A lone histidine sits on a strand of this adhesin from Gammaproteobacteria, in a site where small hydrophobic side chains lie among asparagines and aspartates. The binder is a nanobody of 116 residues. All the structures and outcomes described here come from computation, and none has been tested at the bench.

The target sequence, which may be one domain of the adhesin: MTLFADNSVSGEYNNGGAIFAKENSTINLANVIFDSNVAGGYGGAIYSAGTNDTGAADLRVTNAVFHNNIANDGKGGAIYTINNDVYLSDDAFNNNQAYTSTSV

The starting nanobody: QVQLQESGGGLVQPGGSLRLSCAASGDTSSILLMGWYRQSPGKQRELVATIFSNGAKGHVYSVKGRFTISRENAKNAWYLQMNSLKPEDTGVYYCHAFFRDGSDSWGQGTQVTVSS

Co-folded model of the target and the binder:
Amino acid sequence: MTLFADNSVSGEYNNGGAIFAKENSTINLANVIFDSNVAGGYGGAIYSAGTNDTGAADLRVTNAVFHNNIANDGKGGAIYTINNDVYLSDDAFNNNQAYTSTSV
Amino acid sequence: QVQLQESGGGLVQPGGSLRLSCAASGDTSSILLMGWYRQSPGKQRELVATIFSNGAKGHVYSVKGRFTISRENAKNAWYLQMNSLKPEDTGVYYCHAFFRDGSDSWGQGTQVTVSS
């Protein structure tokens, strides 16, 4: 699959609009577009979170486009990662947004 | 710098076919990806199909098997062949270039109407 479009998760605790990756996973993506994906929390397109021990959630993305992805209450309009190895090569990022929550 | 112009839209009956063209002027060597988008009445513009400069293609589920994106390098042109058209395919179709530097360009759009 070369296309992740219009995927959403709602709510501030729901991360990774298109992809949610946890420890003990390895994600390899090439020749792919992430378009208009929305997370209620972090990582409008991709959220990849390992643990400090042995539970890495490594991410490799090559030759990809991230367009109009939104993190509604968090960080990483396109991609948010923590506690993992990340390799990004020949990627383009366009109009990805991250919003922080406001106390209203 | 790069200007895009769509053509080939029109009125067609359900089950019919159309071929959309996107002609590019200017230097296209930095285009990483060309996408076709559509905007149906009352809806947001949505991605339909993509082709990367290396030829890798993608189509959304709703058009898979019916639509085919392609490129003709000699003419700086991209195409969307649309077969088995349905009323829900009605909308304005845009081509959209993504450049390696993160910039983009939109075409002006061409209307496709599928109606009996």
């Amino acid at each position: 699959m070369t296309l992740f479009a219009d995927n959403s998760v709602s709510g501030e605790y729901n991360n990774g609009g298109a992809i949610f990756a946890k420890e003990n996973s390895t994600i390899n993506l090439a020749n792919v577009i992430f378009d208009s994906n929305v997370a209620g929390g972090y990582g409008g397109a991709i959220y990849s979170a390992g643990t400090n021990d042995t539970g890495a959630a490594d991410l490799r993305v090559t030759n990809a486009v991230f367009h109009n992805n939104i993190a509604n209450d968090g960080k990483g309009g396109a991609i948010y990662t923590i506690n993992n190895d990340v390799y990004l090569s020949d990627d383009a990022f366009n109009n990805n947004q991250a919003y922080t929550s406001t106390s209203v | 710098q790069v200007q895009l112009q769509e053509s080939g839209g029109g009125l067609v009956q359900p089950g019919g076919s159309l071929r959309l063209s996107c002609a590019a002027s200017g230097d296209t060597s930095s285009i990483l990806l060309m996408g076709w988008y559509r905007q149906s009445p009352g809806k947001q513009r949505e991605l339909v199909a993509t082709i990367f400069s290396n030829g890798a293609k993608g189509h959304v589920y709703s058009v898979k098997g019916r639509f085919t994106i392609s490129r003709e390098n000699a003419k700086n042109a991209w195409y969307l062949q649309m077969n088995s058209l349905k009323p829900e395919d009605t909308g304005v179709y845009y081509c959209h270039a993504f450049f390696r530097d993160g910039s983009d360009s939109w075409g002006q759009g061409t209307q496709v109407t599928v109606s009996s």

Numbering runs sequentially along each chain and follows no antibody convention. The histidine is the target's H67, and near it lie the target's I33 and V65. In the starting model, the binder covers these residues with L32 and L33 from CDR1 and with H96 and F98 from CDR3. CDR2 lies over the target's N31 and N63. The framework takes part too: binder Y37 hydrogen-bonds to target D35 and H67, and binder L47 rests on target L3, I33 and D35.

Every mutation below is in the binder. Each design is built from, and compared with, the best design so far, which we call the template.

Design 1 combines L33W in CDR1 with S103Y in CDR3. L33 lies against the target's I33 and V65, while S103 only grazes its N94. The pair is computed to be strongly unfavorable, and no reliable model of the complex emerges. Tryptophan may be too bulky for the space over I33 and V65, but with two residues enlarged at once, either could be responsible.

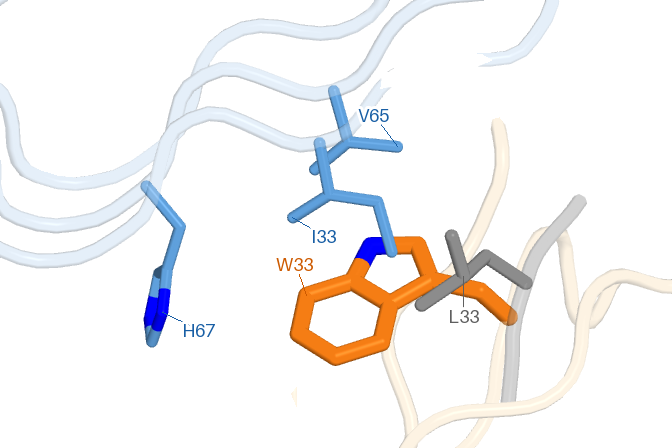
L33W is shown with target I33, V65 and H67, with the old side chain in gray, the new one in orange and the target's residues in blue. The close-ups each come from a single predicted structure, whose polar contacts are dashed; some don't hold up in repeat predictions, and the text doesn't count them.

Design 2 makes the single mutation F99V, at a CDR3 residue that hardly reaches the target's A92. Predicted affinity is much lower, and the binding mode becomes uncertain. So slight a contact does not explain the loss. Perhaps the phenylalanine supports the shape of its own loop.

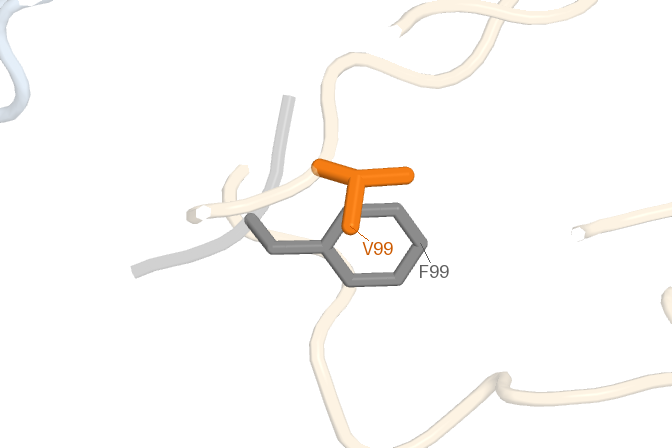
F99V is shown alone, with no target residue close enough to be drawn.

Design 3 tries G102L. This CDR3 glycine hydrogen-bonds through its backbone to the target's N94. The variant is expected to be a far weaker binder and cannot be placed with confidence. Where the main chain comes this close to the target, there is probably too little room for a large, branched side chain.

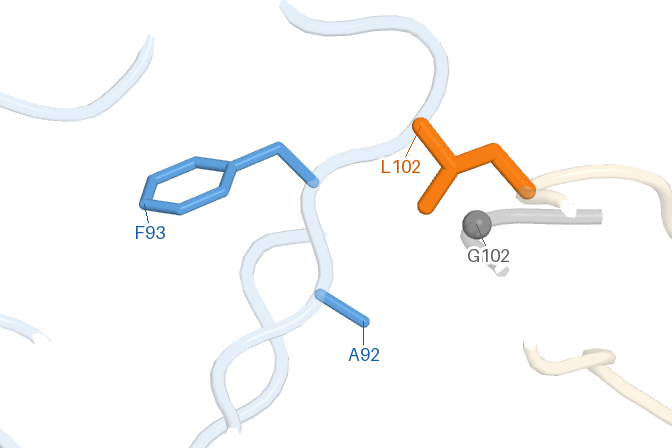
G102L is shown beside target A92 and F93.

Design 4 replaces two aromatic rings, through F52L and F98S. F52, in CDR2, covers the target's N31, V32 and N63, and F98 covers its I33, V65 and H67. The change is expected to hurt badly, and the model settles on no dependable arrangement. Lost packing surface is a plausible cause, though this design cannot apportion it between the two positions.

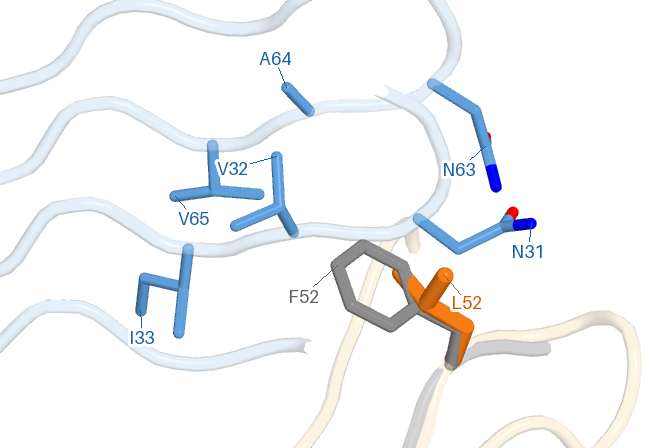
F52L, with the variant laid onto the earlier design's pose, is shown among target N31, V32, I33, N63, A64 and V65.

Design 5 carries N54H, in CDR2, where the asparagine forms a hydrogen bond with the target's N31. It is predicted to bind much more weakly, with no trustworthy pose. Histidine can also donate and accept hydrogen bonds, but its ring is larger and presents those groups differently, so it may fail to meet N31 as the amide does.

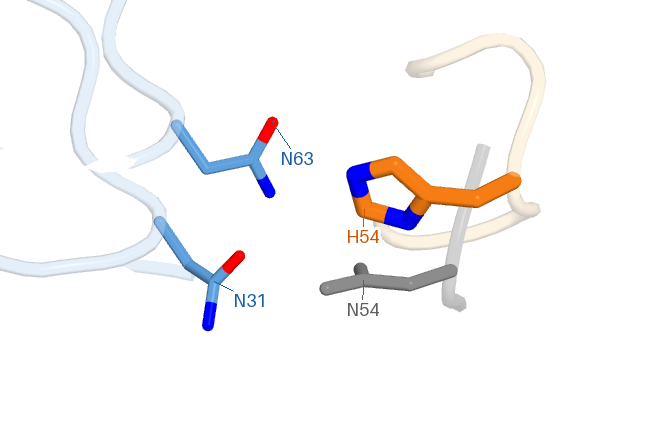
N54H is shown next to target N31 and N63.

Design 6 pairs H96M with F98Y. Both original residues touch the target's H67, and F98 also reaches its I33 and V65. These mutations are computed to be highly unfavorable and leave the docking unresolved. Methionine removes a polar ring, and tyrosine adds a hydroxyl that could be costly to bury. Either might disturb the fit around H67.

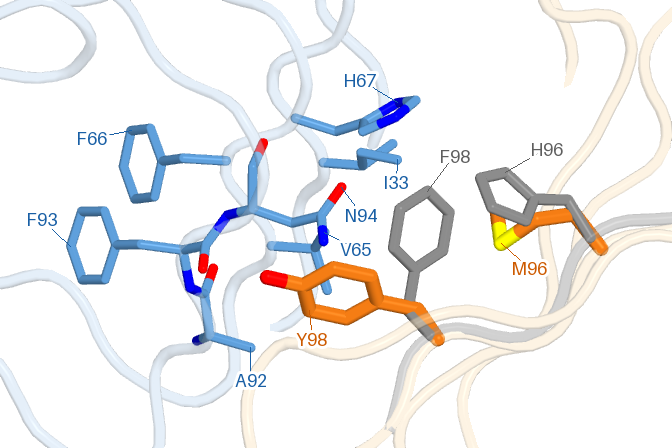
H96M and F98Y, with the variant laid onto the earlier design's pose, are shown near target I33, V65, H67 and N94.

Design 7 makes L33A, shortening the leucine that rests on the target's I33 and V65. It is predicted to bind more tightly and becomes the template. A33 only brushes V65, but contacts appear elsewhere: binder Y37 now packs against H67, and binder T50 and F52 reach the target's M1. Meanwhile, the backbone hydrogen bonds from binder K57 and G58 to target T2 disappear. The leucine may have been propping the surfaces apart, so that removing it lets its neighbors settle. A residue can touch the target and still be in the way.

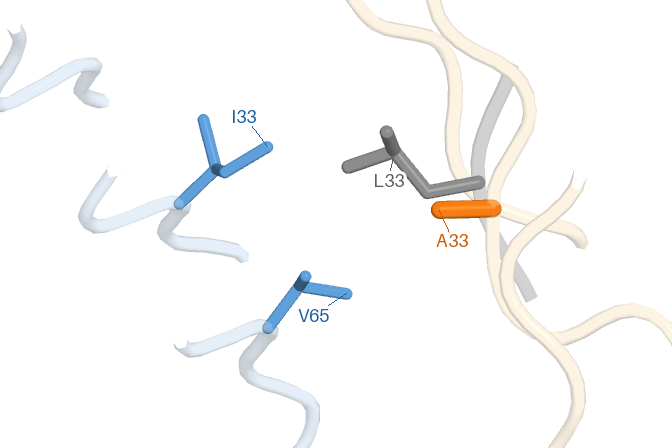
L33A is shown facing target I33 and V65.

Design 8 tests F52L by itself. In the new template, F52 spreads across the target's M1, N31, V32, N63, A64 and V65. Predicted affinity falls sharply, and the complex is no longer modelled with confidence. Leucine is hydrophobic too, so the likely difference is shape: a broad, flat ring can lie across neighboring strands in a way that a short, branched chain cannot.

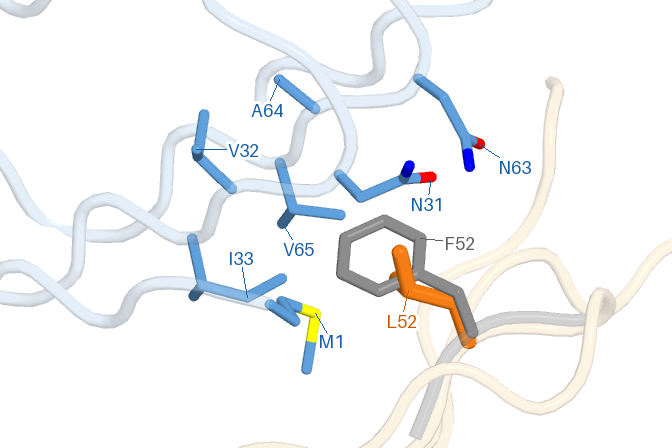
F52L is shown against target M1, N31, V32, I33, N63, A64 and V65.

Design 9 changes adjacent CDR2 residues with K57T and G58A. Both lie just within reach of the target's M1, and G58 also skims its L3. The result is expected to be a weaker binder. T57 stays at the fringe of M1, while A58 now packs against L3. That added contact does not account for the outcome. A branched residue at 57 or the loss of glycine at 58 might strain the backbone.

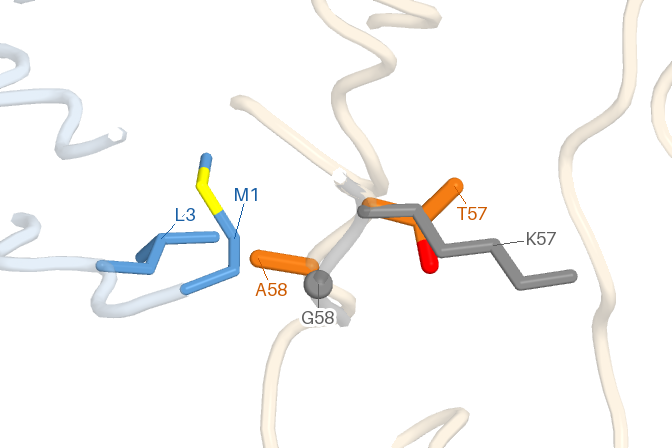
K57T and G58A are shown near target M1 and L3.

Design 10 joins F52L to D104E. F52 has its broad footprint from the target's N31 to V65, and D104, in CDR3, leans on the target's N94. The combination is expected to hurt greatly. L52 touches only M1, N31 and I33. The longer E104 hydrogen-bonds to H67, and binder F98 gains A92 and N94, but binder L47, A56 and H96 lose their packing on I33, N31 and H67, respectively. The new hydrogen bond apparently cannot make up for the missing ring.

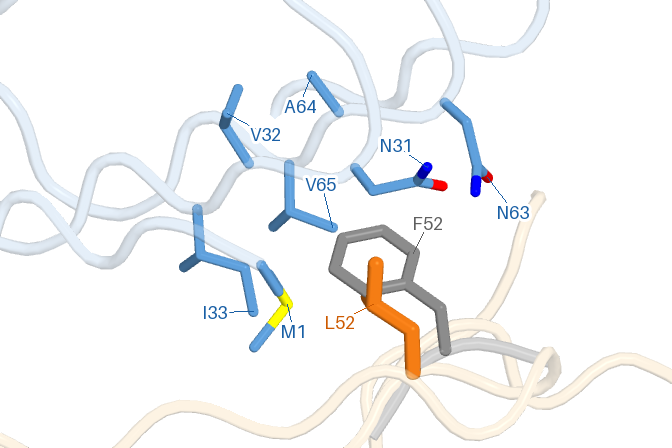
F52L is shown with target M1, N31, I33, N63 and V65 among the surrounding residues.

Design 11 introduces L32F and H96T. L32 sits on the target's V65 and A92, and H96 on its H67. Predicted affinity is far lower, and no convincing pose is found. The ring at 32 might crowd the surface, or the short threonine might leave a gap beside H67. Both replacements of H96 have come with a second mutation, so its own role stays uncertain.

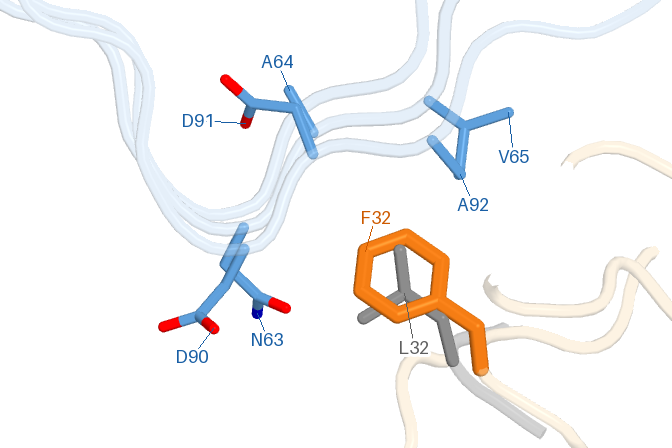
L32F is shown near target N63, V65, D90 and A92.

Design 12 combines L32K with F52L, replacing the leucine over the target's V65 and A92 and the ring over its N31 and N63. It is predicted to bind more weakly than the template, although the drop is smaller than for F52L alone. K32 keeps the leucine's contacts and adds D91, a hydrogen bond to N63, another to the backbone of D90, and a salt bridge with D90. L52 covers just N31, V32 and I33. The template stays, but this design differs from design 8 only by L32K, which suggests that the lysine offsets part of the cost of L52.

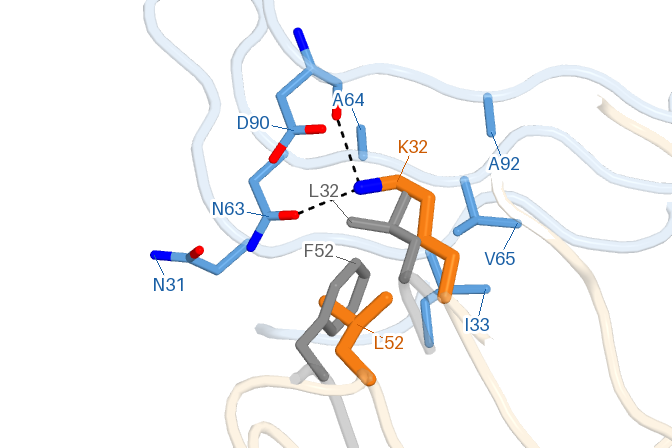
L32K and F52L are shown with target N31, I33, N63, V65, D90 and A92.

Design 13 has only F98W, enlarging the ring that lies on the target's I33, V65 and H67. The mutation is computed to be very unfavorable, and the binder's position becomes unreliable. Together with the serine and tyrosine designs, this hints at a space closely matched to phenylalanine, though only tryptophan has been tried alone.

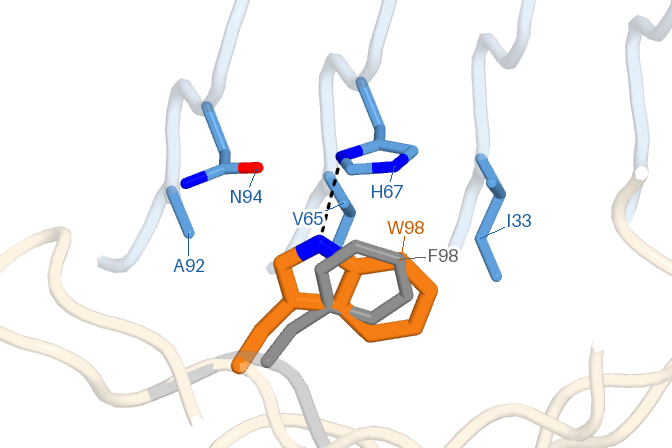
F98W is shown beside target I33, V65, H67, A92 and N94.

Design 14 makes F52M and F98W, changing the rings over the target's N31 and N63 and over its I33, V65 and H67. This is expected to be a much weaker binder. W98 touches V65 and H67 and hydrogen-bonds to the latter, but it no longer packs on I33. M52 reaches only M1, I33 and N63, and binder L47, T50 and A56 also lose contacts. Neither replacement seems to reproduce the packing of phenylalanine.

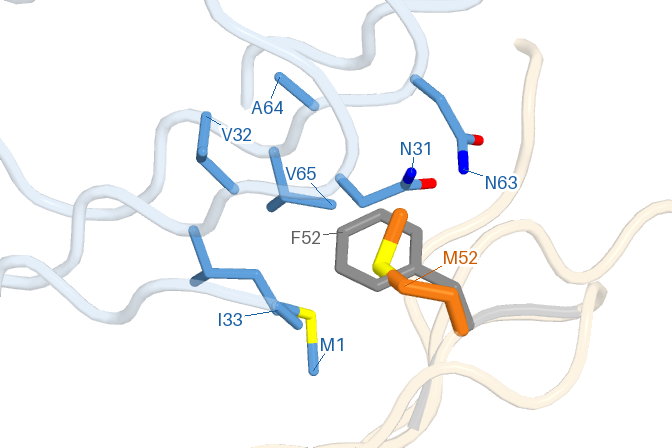
F52M is shown among target M1, N31, V32, I33, N63, A64 and V65.

Design 15 pairs L32K with G102S. In the template, L32 rests on the target's V65 and A92, and the backbone of G102 bonds to its N94. Predicted affinity is higher, and both mutations join L33A in the template. K32 again packs on V65, D91 and A92, hydrogen-bonds to N63 and the D90 backbone, and forms the salt bridge. Lysine seems suited to this spot because its hydrocarbon stem can cover hydrophobic residues while its charged tip reaches polar ones. S102 keeps the bond to N94, touches A92 and hydrogen-bonds to the backbone of F93, so a small polar side chain appears to fit where leucine did not. Design 12 points to a contribution from the lysine, but the serine's share is unknown.

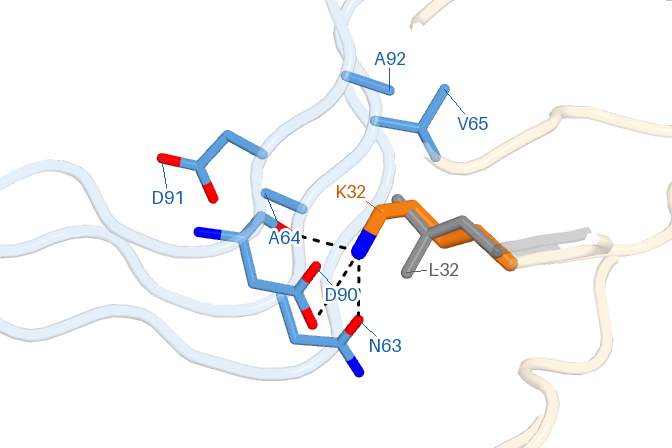
L32K is shown with target N63, A64, V65, D90, D91 and A92.

Design 16 carries N54D and F99L. N54 hydrogen-bonds to the target's N31, and F99 makes only glancing contact with its A92. The design is predicted to bind far more weakly and yields no well-defined complex. Aspartate has the shape of asparagine but trades a hydrogen-bond donor for a negative charge, which may not suit N31. Both positions have also fared poorly when mutated singly, so either could explain the result.

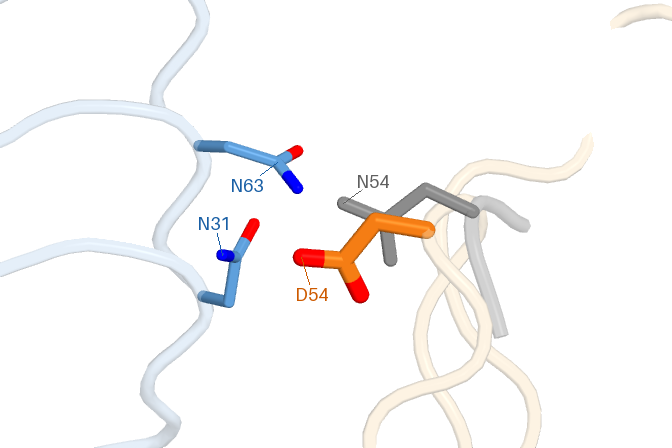
N54D, with the variant laid onto the earlier design's pose, is shown near target N31 and N63.

Design 17 removes two charges with K57A and D104S. K57 is at the margin of the target's M1, and D104 lies against its N94. The pair is expected to help and is carried into the template. A57 forms a backbone hydrogen bond to T2, while S104 all but leaves N94. Binder F52 gains I33, T50 and F52 let go of M1, and K32 loses D91. Smaller side chains at the edges may allow a better seating, but the two effects cannot be separated.

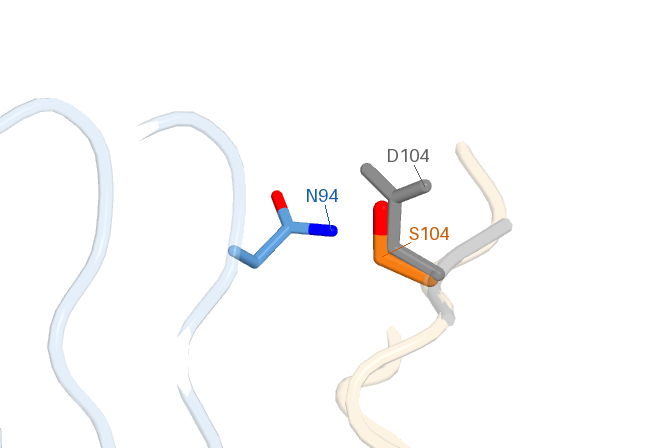
D104S is shown next to target N94.

Design 18 makes K32H and S103Q. K32 holds the salt bridge with the target's D90, hydrogen-bonds to N63 and the D90 backbone, and packs on V65, D90 and A92. S103 scarcely meets the target's N94. These mutations are computed to be unfavorable. H32 touches N63 and hydrogen-bonds to the backbones of A64 and D90, but the salt bridge is gone, as is the bond from binder A57 to T2. Q103 remains peripheral. Histidine is shorter than lysine and mostly uncharged, which makes it the likelier cause, though it is not tested alone.

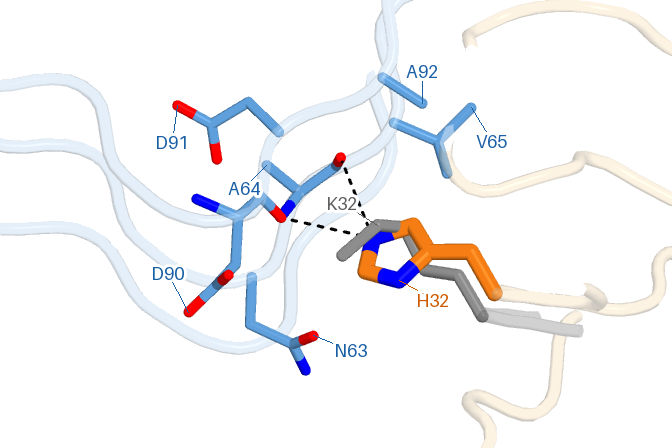
K32H is shown among target N63, A64, V65, D90, D91 and A92.

The best design overall is design 17, which carries L32K, L33A, K57A, G102S and D104S. Its interface is modelled with confidence, and it is predicted to bind much more tightly than the starting nanobody.

Its sequence is: QVQLQESGGGLVQPGGSLRLSCAASGDTSSIKAMGWYRQSPGKQRELVATIFSNGAAGHVYSVKGRFTISRENAKNAWYLQMNSLKPEDTGVYYCHAFFRDSSSSWGQGTQVTVSS

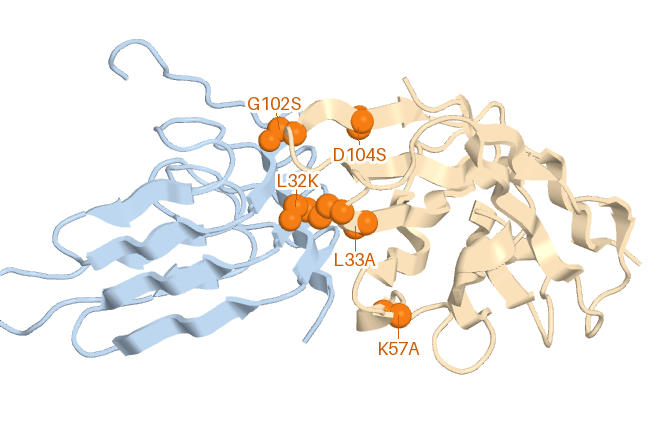
The whole final complex is shown with the target in pale blue, the binder in pale orange and the side chains that differ from the start as orange spheres.

For this target, the predictions favor a phenylalanine at binder position 52, spanning the target's N31, V32, I33, N63 and V65, and another at 98, over I33, V65 and H67. Position 33 does better with a small side chain. At 32 they favor a long, positive residue that crosses V65 and A92 to reach D90, which also forms a salt bridge with binder R100 in the final model. They favor keeping asparagine at 54 for the target's N31, and phenylalanine at 99 despite its slight contact.

Small residues at binder positions 57, 102 and 104 are part of the best design, with the caveat that each arrived with a partner. Binder H96 beside the target's H67 is worth retaining on similarly indirect evidence. Framework Y37 and L47 anchor the modelled interface around target D35 but were never varied. The predictions argue against replacing the phenylalanines, even with other hydrophobic residues, against bulk at 33 or 102, and against trading broad packing for an extra hydrogen bond.